A phenylalanine, set in a loop between an asparagine and an isoleucine, marks one side of a binding site on a DUF2141 domain-containing protein from Persicobacter. A second phenylalanine lies near the end of the target chain. The starting binder, a 63-residue miniprotein, meets both with side chains from two helices. All structures and outcomes here are computed, and none is measured.

Target sequence: MRTLITLILLSFACAAQAQSSLVVNVKGLSGPEGKVLFALFSTEEGFPKEWDKAYKQGNLSFSDGACRIVFDDLPEGTYAMMVAHDENDNGKIDTNFIGMPKEAVGISNYPKMGKPDFQKAKFTMNGQDKKTIEITVEKIFG

Starting binder: DVLKQILINSSLILPMIYEVIKKVIKGEATPEEIIEMIREIREATIASIKQIRRLLLKELENQ

The predicted pose of the binder on its target:
Amino acid sequence: MRTLITLILLSFACAAQAQSSLVVNVKGLSGPEGKVLFALFSTEEGFPKEWDKAYKQGNLSFSDGACRIVFDDLPEGTYAMMVAHDENDNGKIDTNFIGMPKEAVGISNYPKMGKPDFQKAKFTMNGQDKKTIEITVEKIFG
Amino acid sequence: DVLKQILINSSLILPMIYEVIKKVIKGEATPEEIIEMIREIREATIASIKQIRRLLLKELENQ
Repeated sequence: MRTLITLILLSFACAAQAQSSLVVNVKGLSGPEGKVLFALFSTEEGFPKEWDKAYKQGNLSFSDGACRIVFDDLPEGTYAMMVAHDENDNGKIDTNFIGMPKEAVGISNYPKMGKPDFQKAKFTMNGQDKKTIEITVEKIFG
Repeated sequence: DVLKQILINSSLILPMIYEVIKKVIKGEATPEEIIEMIREIREATIASIKQIRRLLLKELENQ
């Protein structure tokens, strides 16, 4: 009978998914046009440019220069987040020829724009946390 | 704050200039591509100058 082994495996899966709630308040969005794009990274790999390696990514509408992004049921762990204002609603961050964003961007734990660094940007989620962070978007040259 | 921001902005723009120089030396870009890269450098420089001007005016206002 494999019922006990199945229950043990299910218990491991449940225990490995200690989950949290994260609220991200995005500010600094200028004008009413476009959408907010976001990527939530759970490892340093690909941060911040390779969004296909992000744990979660998506987009949402905003009003009054702000929006709120909610992540329910986040596994326990370390995360870092990037947001961008997709002003022309083309579904991507417009960049120059060396890959610098031309549109406003923001990074977790960056009250002021700077060189992206996962170790600076990271924050932890502990199982039962309800964490709120603020990210301000800003063009690279203000 | 103003001087620090000038240094940051220079460190962001210089790689763009370096990339153009590399492409010209290696012959890896058409004239049209090089012209467009130069336009992008110009746009970044103008944005940088506008940011620096705003910071300087803010410092003068606080005197």

The first design makes the binder mutations L12N, I13T, M37E and I41A. On helix 1, L12 rests against target M100 and F141, and I13 against F141; on helix 2, M37 and I41 both touch target F97. Predicted affinity falls sharply, and the model cannot place the variant reliably. Smaller or more polar side chains probably strip hydrophobic cover from both phenylalanines. The start remains the running best.

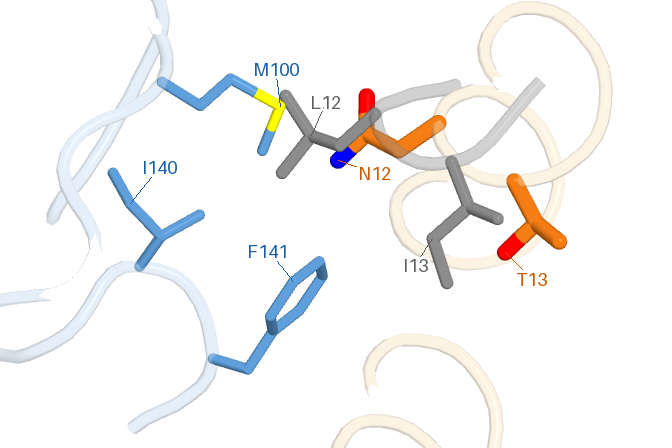
L12N and I13T, overlaid on the earlier pose near target M100, I140 and F141, with old side chains gray, new ones orange and target residues blue. Each close-up shows one of several predicted models, with close polar atoms joined by dashes; only those that persist from model to model count as bonds in the text.

E19D and E40D shorten binder glutamates. E19 lies against target F97 and I98, while E40 touches N96 and F97 and hydrogen-bonds to the F97 backbone. The pair is predicted to be severely damaging, leaving no dependable pose. Aspartate keeps the charge but is one methylene shorter, so it may fail to reach the same partners.

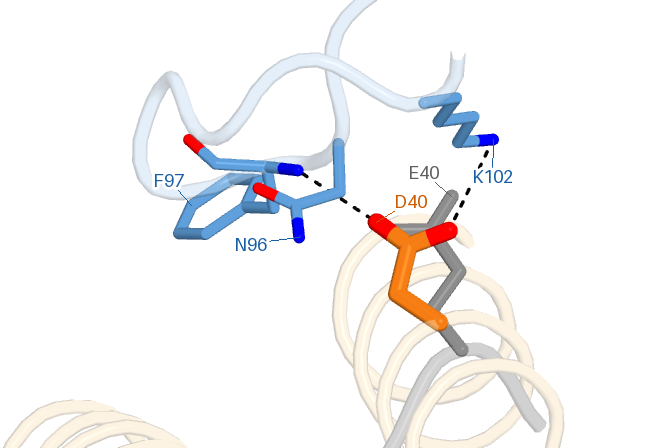
E40D beside target N96, F97 and K102.

The next design combines I8Y, L12F, E19Y and Q51A. Binder I8 has no steady contact, L12 touches target M100 and F141, E19 touches F97 and I98, and Q51 touches F141 and G142. This design ranks higher and becomes the running best. Y8 reaches target G114, I140 and F141 and hydrogen-bonds to the I140 backbone, while F12 adds K115 and I140 to the leucine's partners. Y19 retains F97 and I98, and A51 retains F141. The aromatic rings plausibly bury more surface, although this comparison cannot divide the credit.

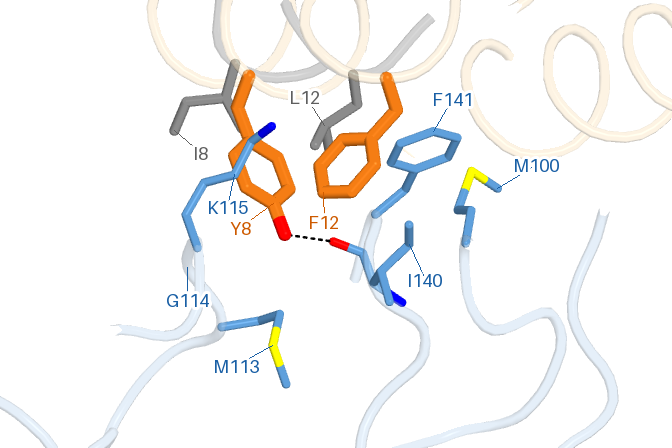
L12F and I8Y among target M100, M113, G114, K115, I140 and F141.

Y8I alone reverses one of those mutations, removing the ring that meets target G114, I140 and F141. By the model, the variant is far less likely to bind, and its position is uncertain. This isolates Y8 as important in the running best, probably because the short, branched isoleucine has neither the reach nor the hydroxyl of tyrosine.

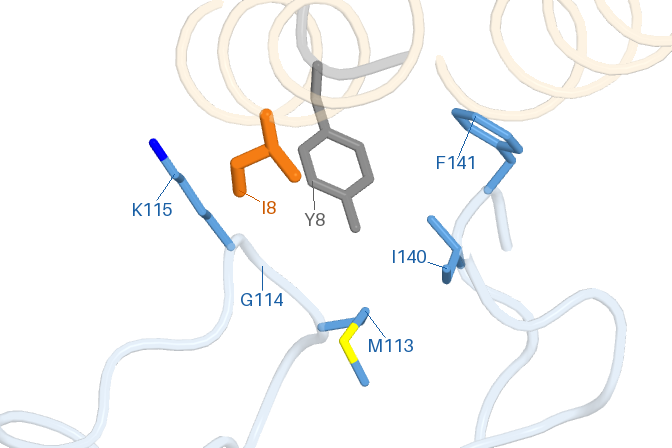
Y8I near target M113, G114, K115, I140 and F141.

D1S and N9G alter the binder's first residue, which has no steady contact, and an asparagine lying against target F141. Predicted affinity rises, and both mutations are carried forward. S1 only grazes target K112, and G9 grazes M100, I140 and F141, but their neighbors rearrange. Binder Q5 exchanges a hydrogen bond to the F141 backbone for bonds to E138 and the I140 backbone, and also touches M113. Y8 gives up F141 and its own hydrogen bond, and now lies along target M113 to P116 and I140. Removing the side chain at position 9 may let helix 1 settle differently, though D1S could contribute.

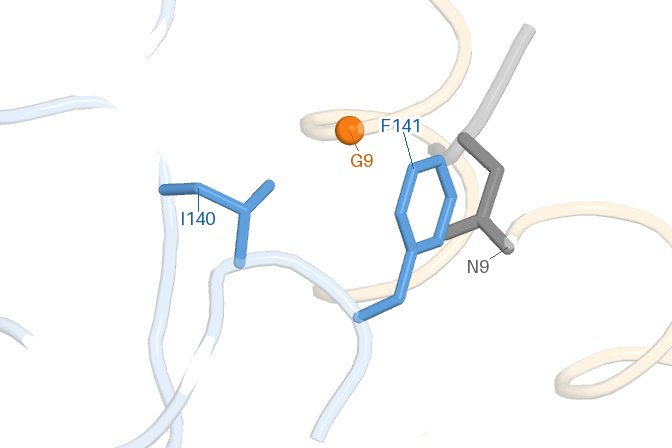
N9G next to target I140 and F141.

S1D, Y8I, G9N and A47V come next. S1 and G9 touch the target only lightly, Y8 lines its M113 to P116 loop, and A47 meets F141. The design ranks far lower. I8 reaches only target K112, V47 scarcely meets F141, and Q5 loses its hydrogen bonds. N9 bonds to the F141 backbone, and binder F12 and I13 gain contacts with that residue, but these apparently cannot replace what is lost.

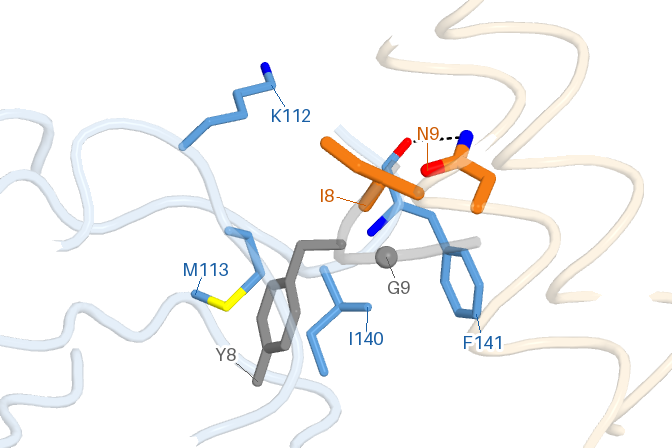
Y8I and G9N near target K112, M113, I140 and F141, with the old binder overlaid on the new pose.

Y8I is then paired with F12L, replacing the ring along the target's M113 loop and the ring that now rests on I98 and M100. The prediction is a large loss of affinity, with no trustworthy pose. Since Y8I alone was damaging earlier, this says little about F12 itself.

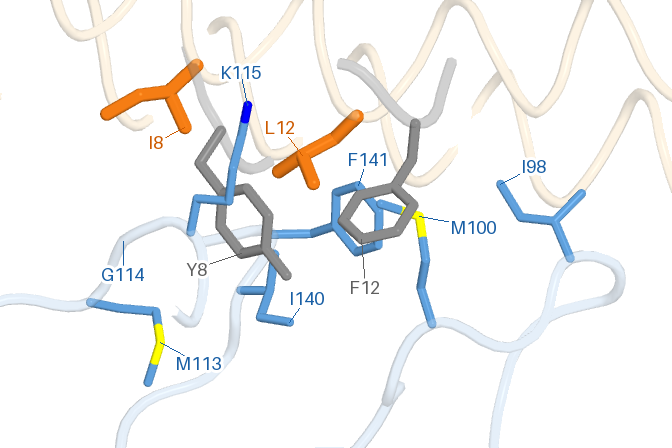
F12L and Y8I with target I98, M100, M113, G114, K115, I140 and F141.

On helix 2, M37V and E40L replace residues that touch target F97, one of them also bonded to its backbone. Modelled binding weakens greatly, and no clear placement emerges. Leucine suits an aromatic neighbor but cannot form the glutamate's hydrogen bond, and valine reaches less far than methionine. Either could explain the result.

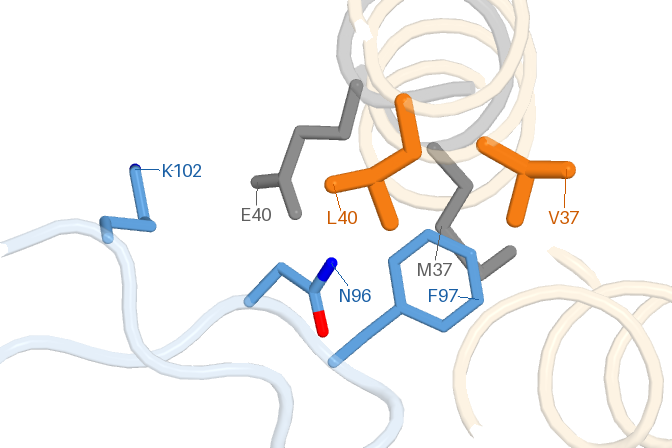
E40L and M37V, overlaid on the earlier pose by target N96, F97 and K102.

F12Y and M16Y introduce tyrosines where binder F12 meets target I98 and M100, and M16 meets N96, F97 and I98. This variant is much less likely to bind, according to the model, which finds no settled pose. A buried hydroxyl at position 12, or a rigid ring in place of flexible methionine, may fit poorly.

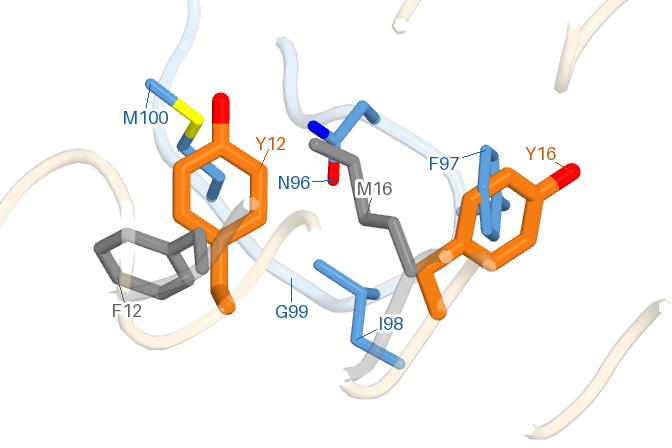
F12Y and M16Y, overlaid on the earlier pose along target N96 to M100.

Y8I and Y19E restore starting residues in place of the tyrosines that contact the target's M113 loop and its F97 and I98, respectively. The ranking drops steeply, and the pose is unresolved. The result again fits a need for Y8, leaving the separate effect of Y19E unknown.

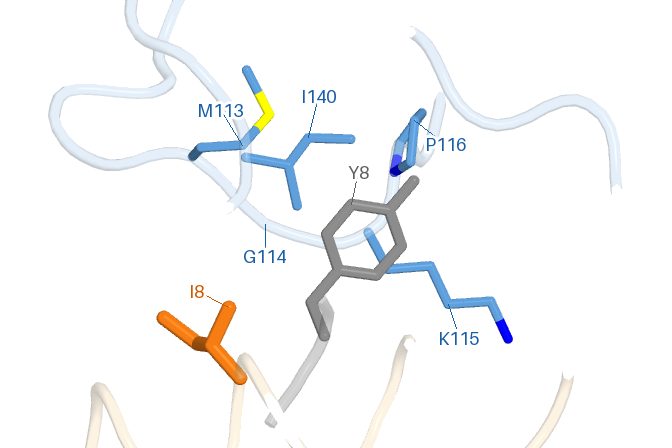
Y8I beside target M113, G114, K115, P116 and I140.

G9P and E40A change the glycine that brushes target M100, I140 and F141, and the glutamate bonded to the F97 backbone. Together they are predicted to be highly damaging, with no reliable complex. Proline tends to distort a helix, and alanine has no side-chain hydrogen bond to offer, so both are plausible causes.

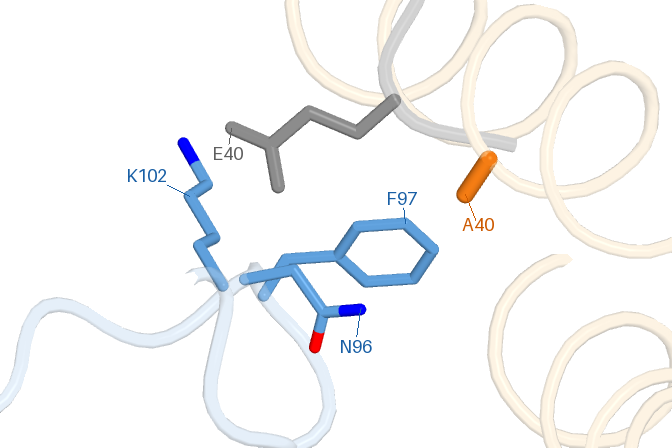
E40A near target N96, F97 and K102.

A47D puts a charge on helix 2, where alanine touches target F141. The mutation is predicted to be advantageous and joins the running best. D47 touches the same phenylalanine, so the contacts do not explain the gain.

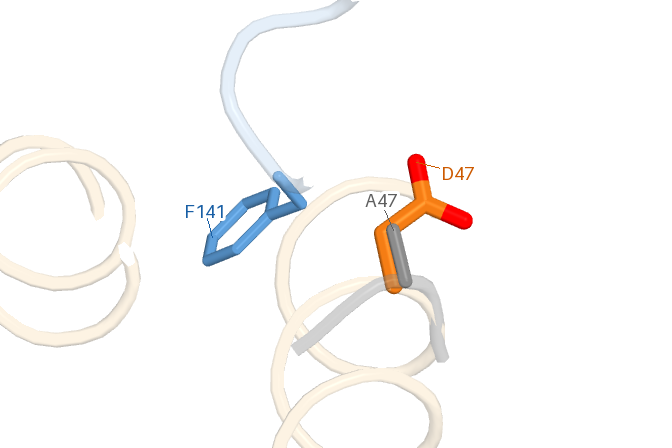
A47D beside target F141.

Another design carries S1Q, I6S, E40S and I41V. Binder S1 grazes target K112, I6 grazes F141, and I41 touches F97. E40, besides its contacts with N96 and F97, forms a salt bridge to target K102 in the current model. Computed affinity falls a long way, and the binder has no well-defined position. Shorter side chains at 40 and 41 probably loosen the hold around F97, though the other mutations may matter.

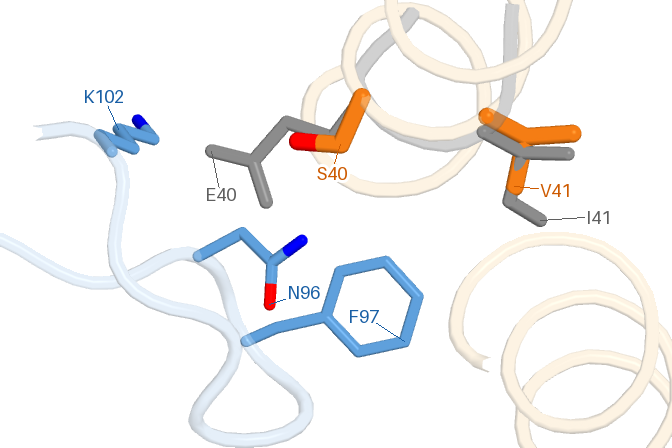
E40S and I41V, overlaid on the earlier pose near target N96, F97 and K102.

Q5H, S10D, Y19F and I41L affect both sides of the site. Q5 bonds to target E138 and the I140 backbone, S10 brushes F141, Y19 covers F97 and I98, and I41 touches F97. The design ranks much lower. H5 bonds to the K139 and I140 backbones but loses the bond to E138, and L41 only skims F97. D10 and F19 keep their predecessors' contacts. Elsewhere, binder Y8 loses target M113 and S48 loses F141, although F12 and I13 gain contacts. Even conservative replacements may disturb the fit, but none can be singled out.

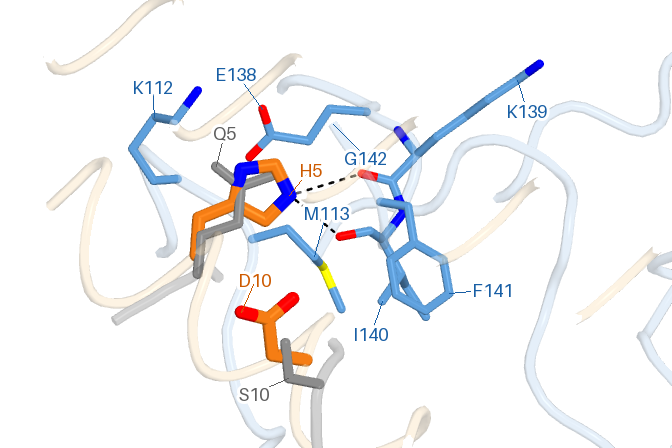
Q5H and S10D with target K112, M113 and E138 to G142.

E40D and A51N shorten the glutamate that reaches target N96, F97 and K102, and enlarge the alanine against F141. Predicted affinity drops heavily, without a credible pose. Aspartate may again be too short, or the polar asparagine may sit badly against the ring.

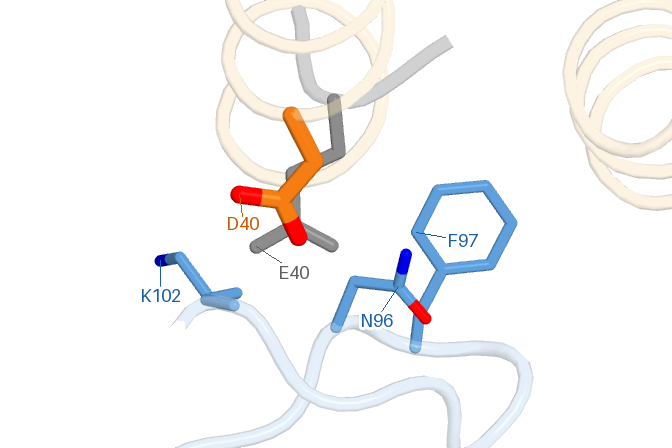
E40D alongside target N96, F97 and K102.

S10N and A44V enlarge a serine that brushes target F141 and an alanine that touches M100. The variant is more likely to bind, by the model, and both mutations are kept. N10 still only brushes F141, whereas V44 meets both M100 and F141, and binder P15 gains contact with target I98. Valine plausibly fills space between hydrophobic side chains, although its effect is not separated from that of S10N.

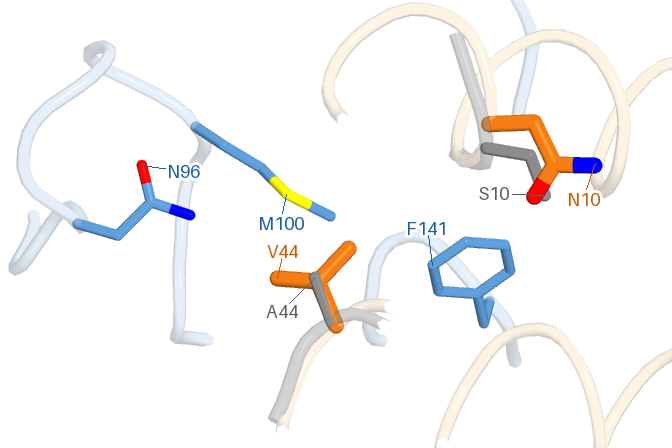
A44V and S10N near target N96, M100 and F141.

This design is the best overall. It ranks far above the start, has a confidently predicted interface, and carries D1S, I8Y, N9G, S10N, L12F, E19Y, A44V, A47D and Q51A.

Final binder: SVLKQILYGNSFILPMIYYVIKKVIKGEATPEEIIEMIREIREVTIDSIKAIRRLLLKELENQ

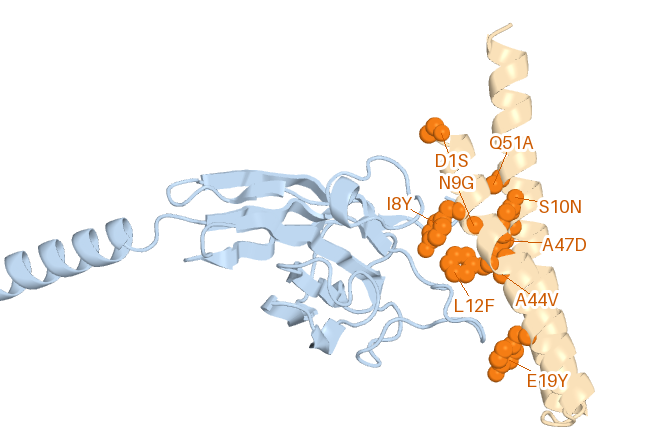
The final complex, with the target pale blue, the binder pale orange and side chains that differ from the start as orange spheres.

The predictions favor a binder that covers both target phenylalanines and reaches the M113 to P116 loop. Tyrosine at binder position 8 serves that loop and has the most direct support. Nearby, the preferred arrangement has glycine at 9 and a glutamine at 5 that bonds to target E138 and the I140 backbone. Target F97, I98 and M100 take largely hydrophobic cover from binder F12, P15, M16, Y19, V20, M37 and I41. Position 40 appears to need a long hydrogen-bonding side chain: every design that replaces its glutamate ranks far lower, although each also carries other mutations. Around target F141, the model favors the compact binder residues V44, D47, S48 and A51, with R54 bonding to the target backbone.

The predictions argue against isoleucine at position 8. Less conclusively, because the mutations come in groups, they also disfavor shortening E40 or making it nonpolar, trimming the hydrophobic side chains that face the phenylalanines, placing tyrosines at both 12 and 16, and putting proline at 9.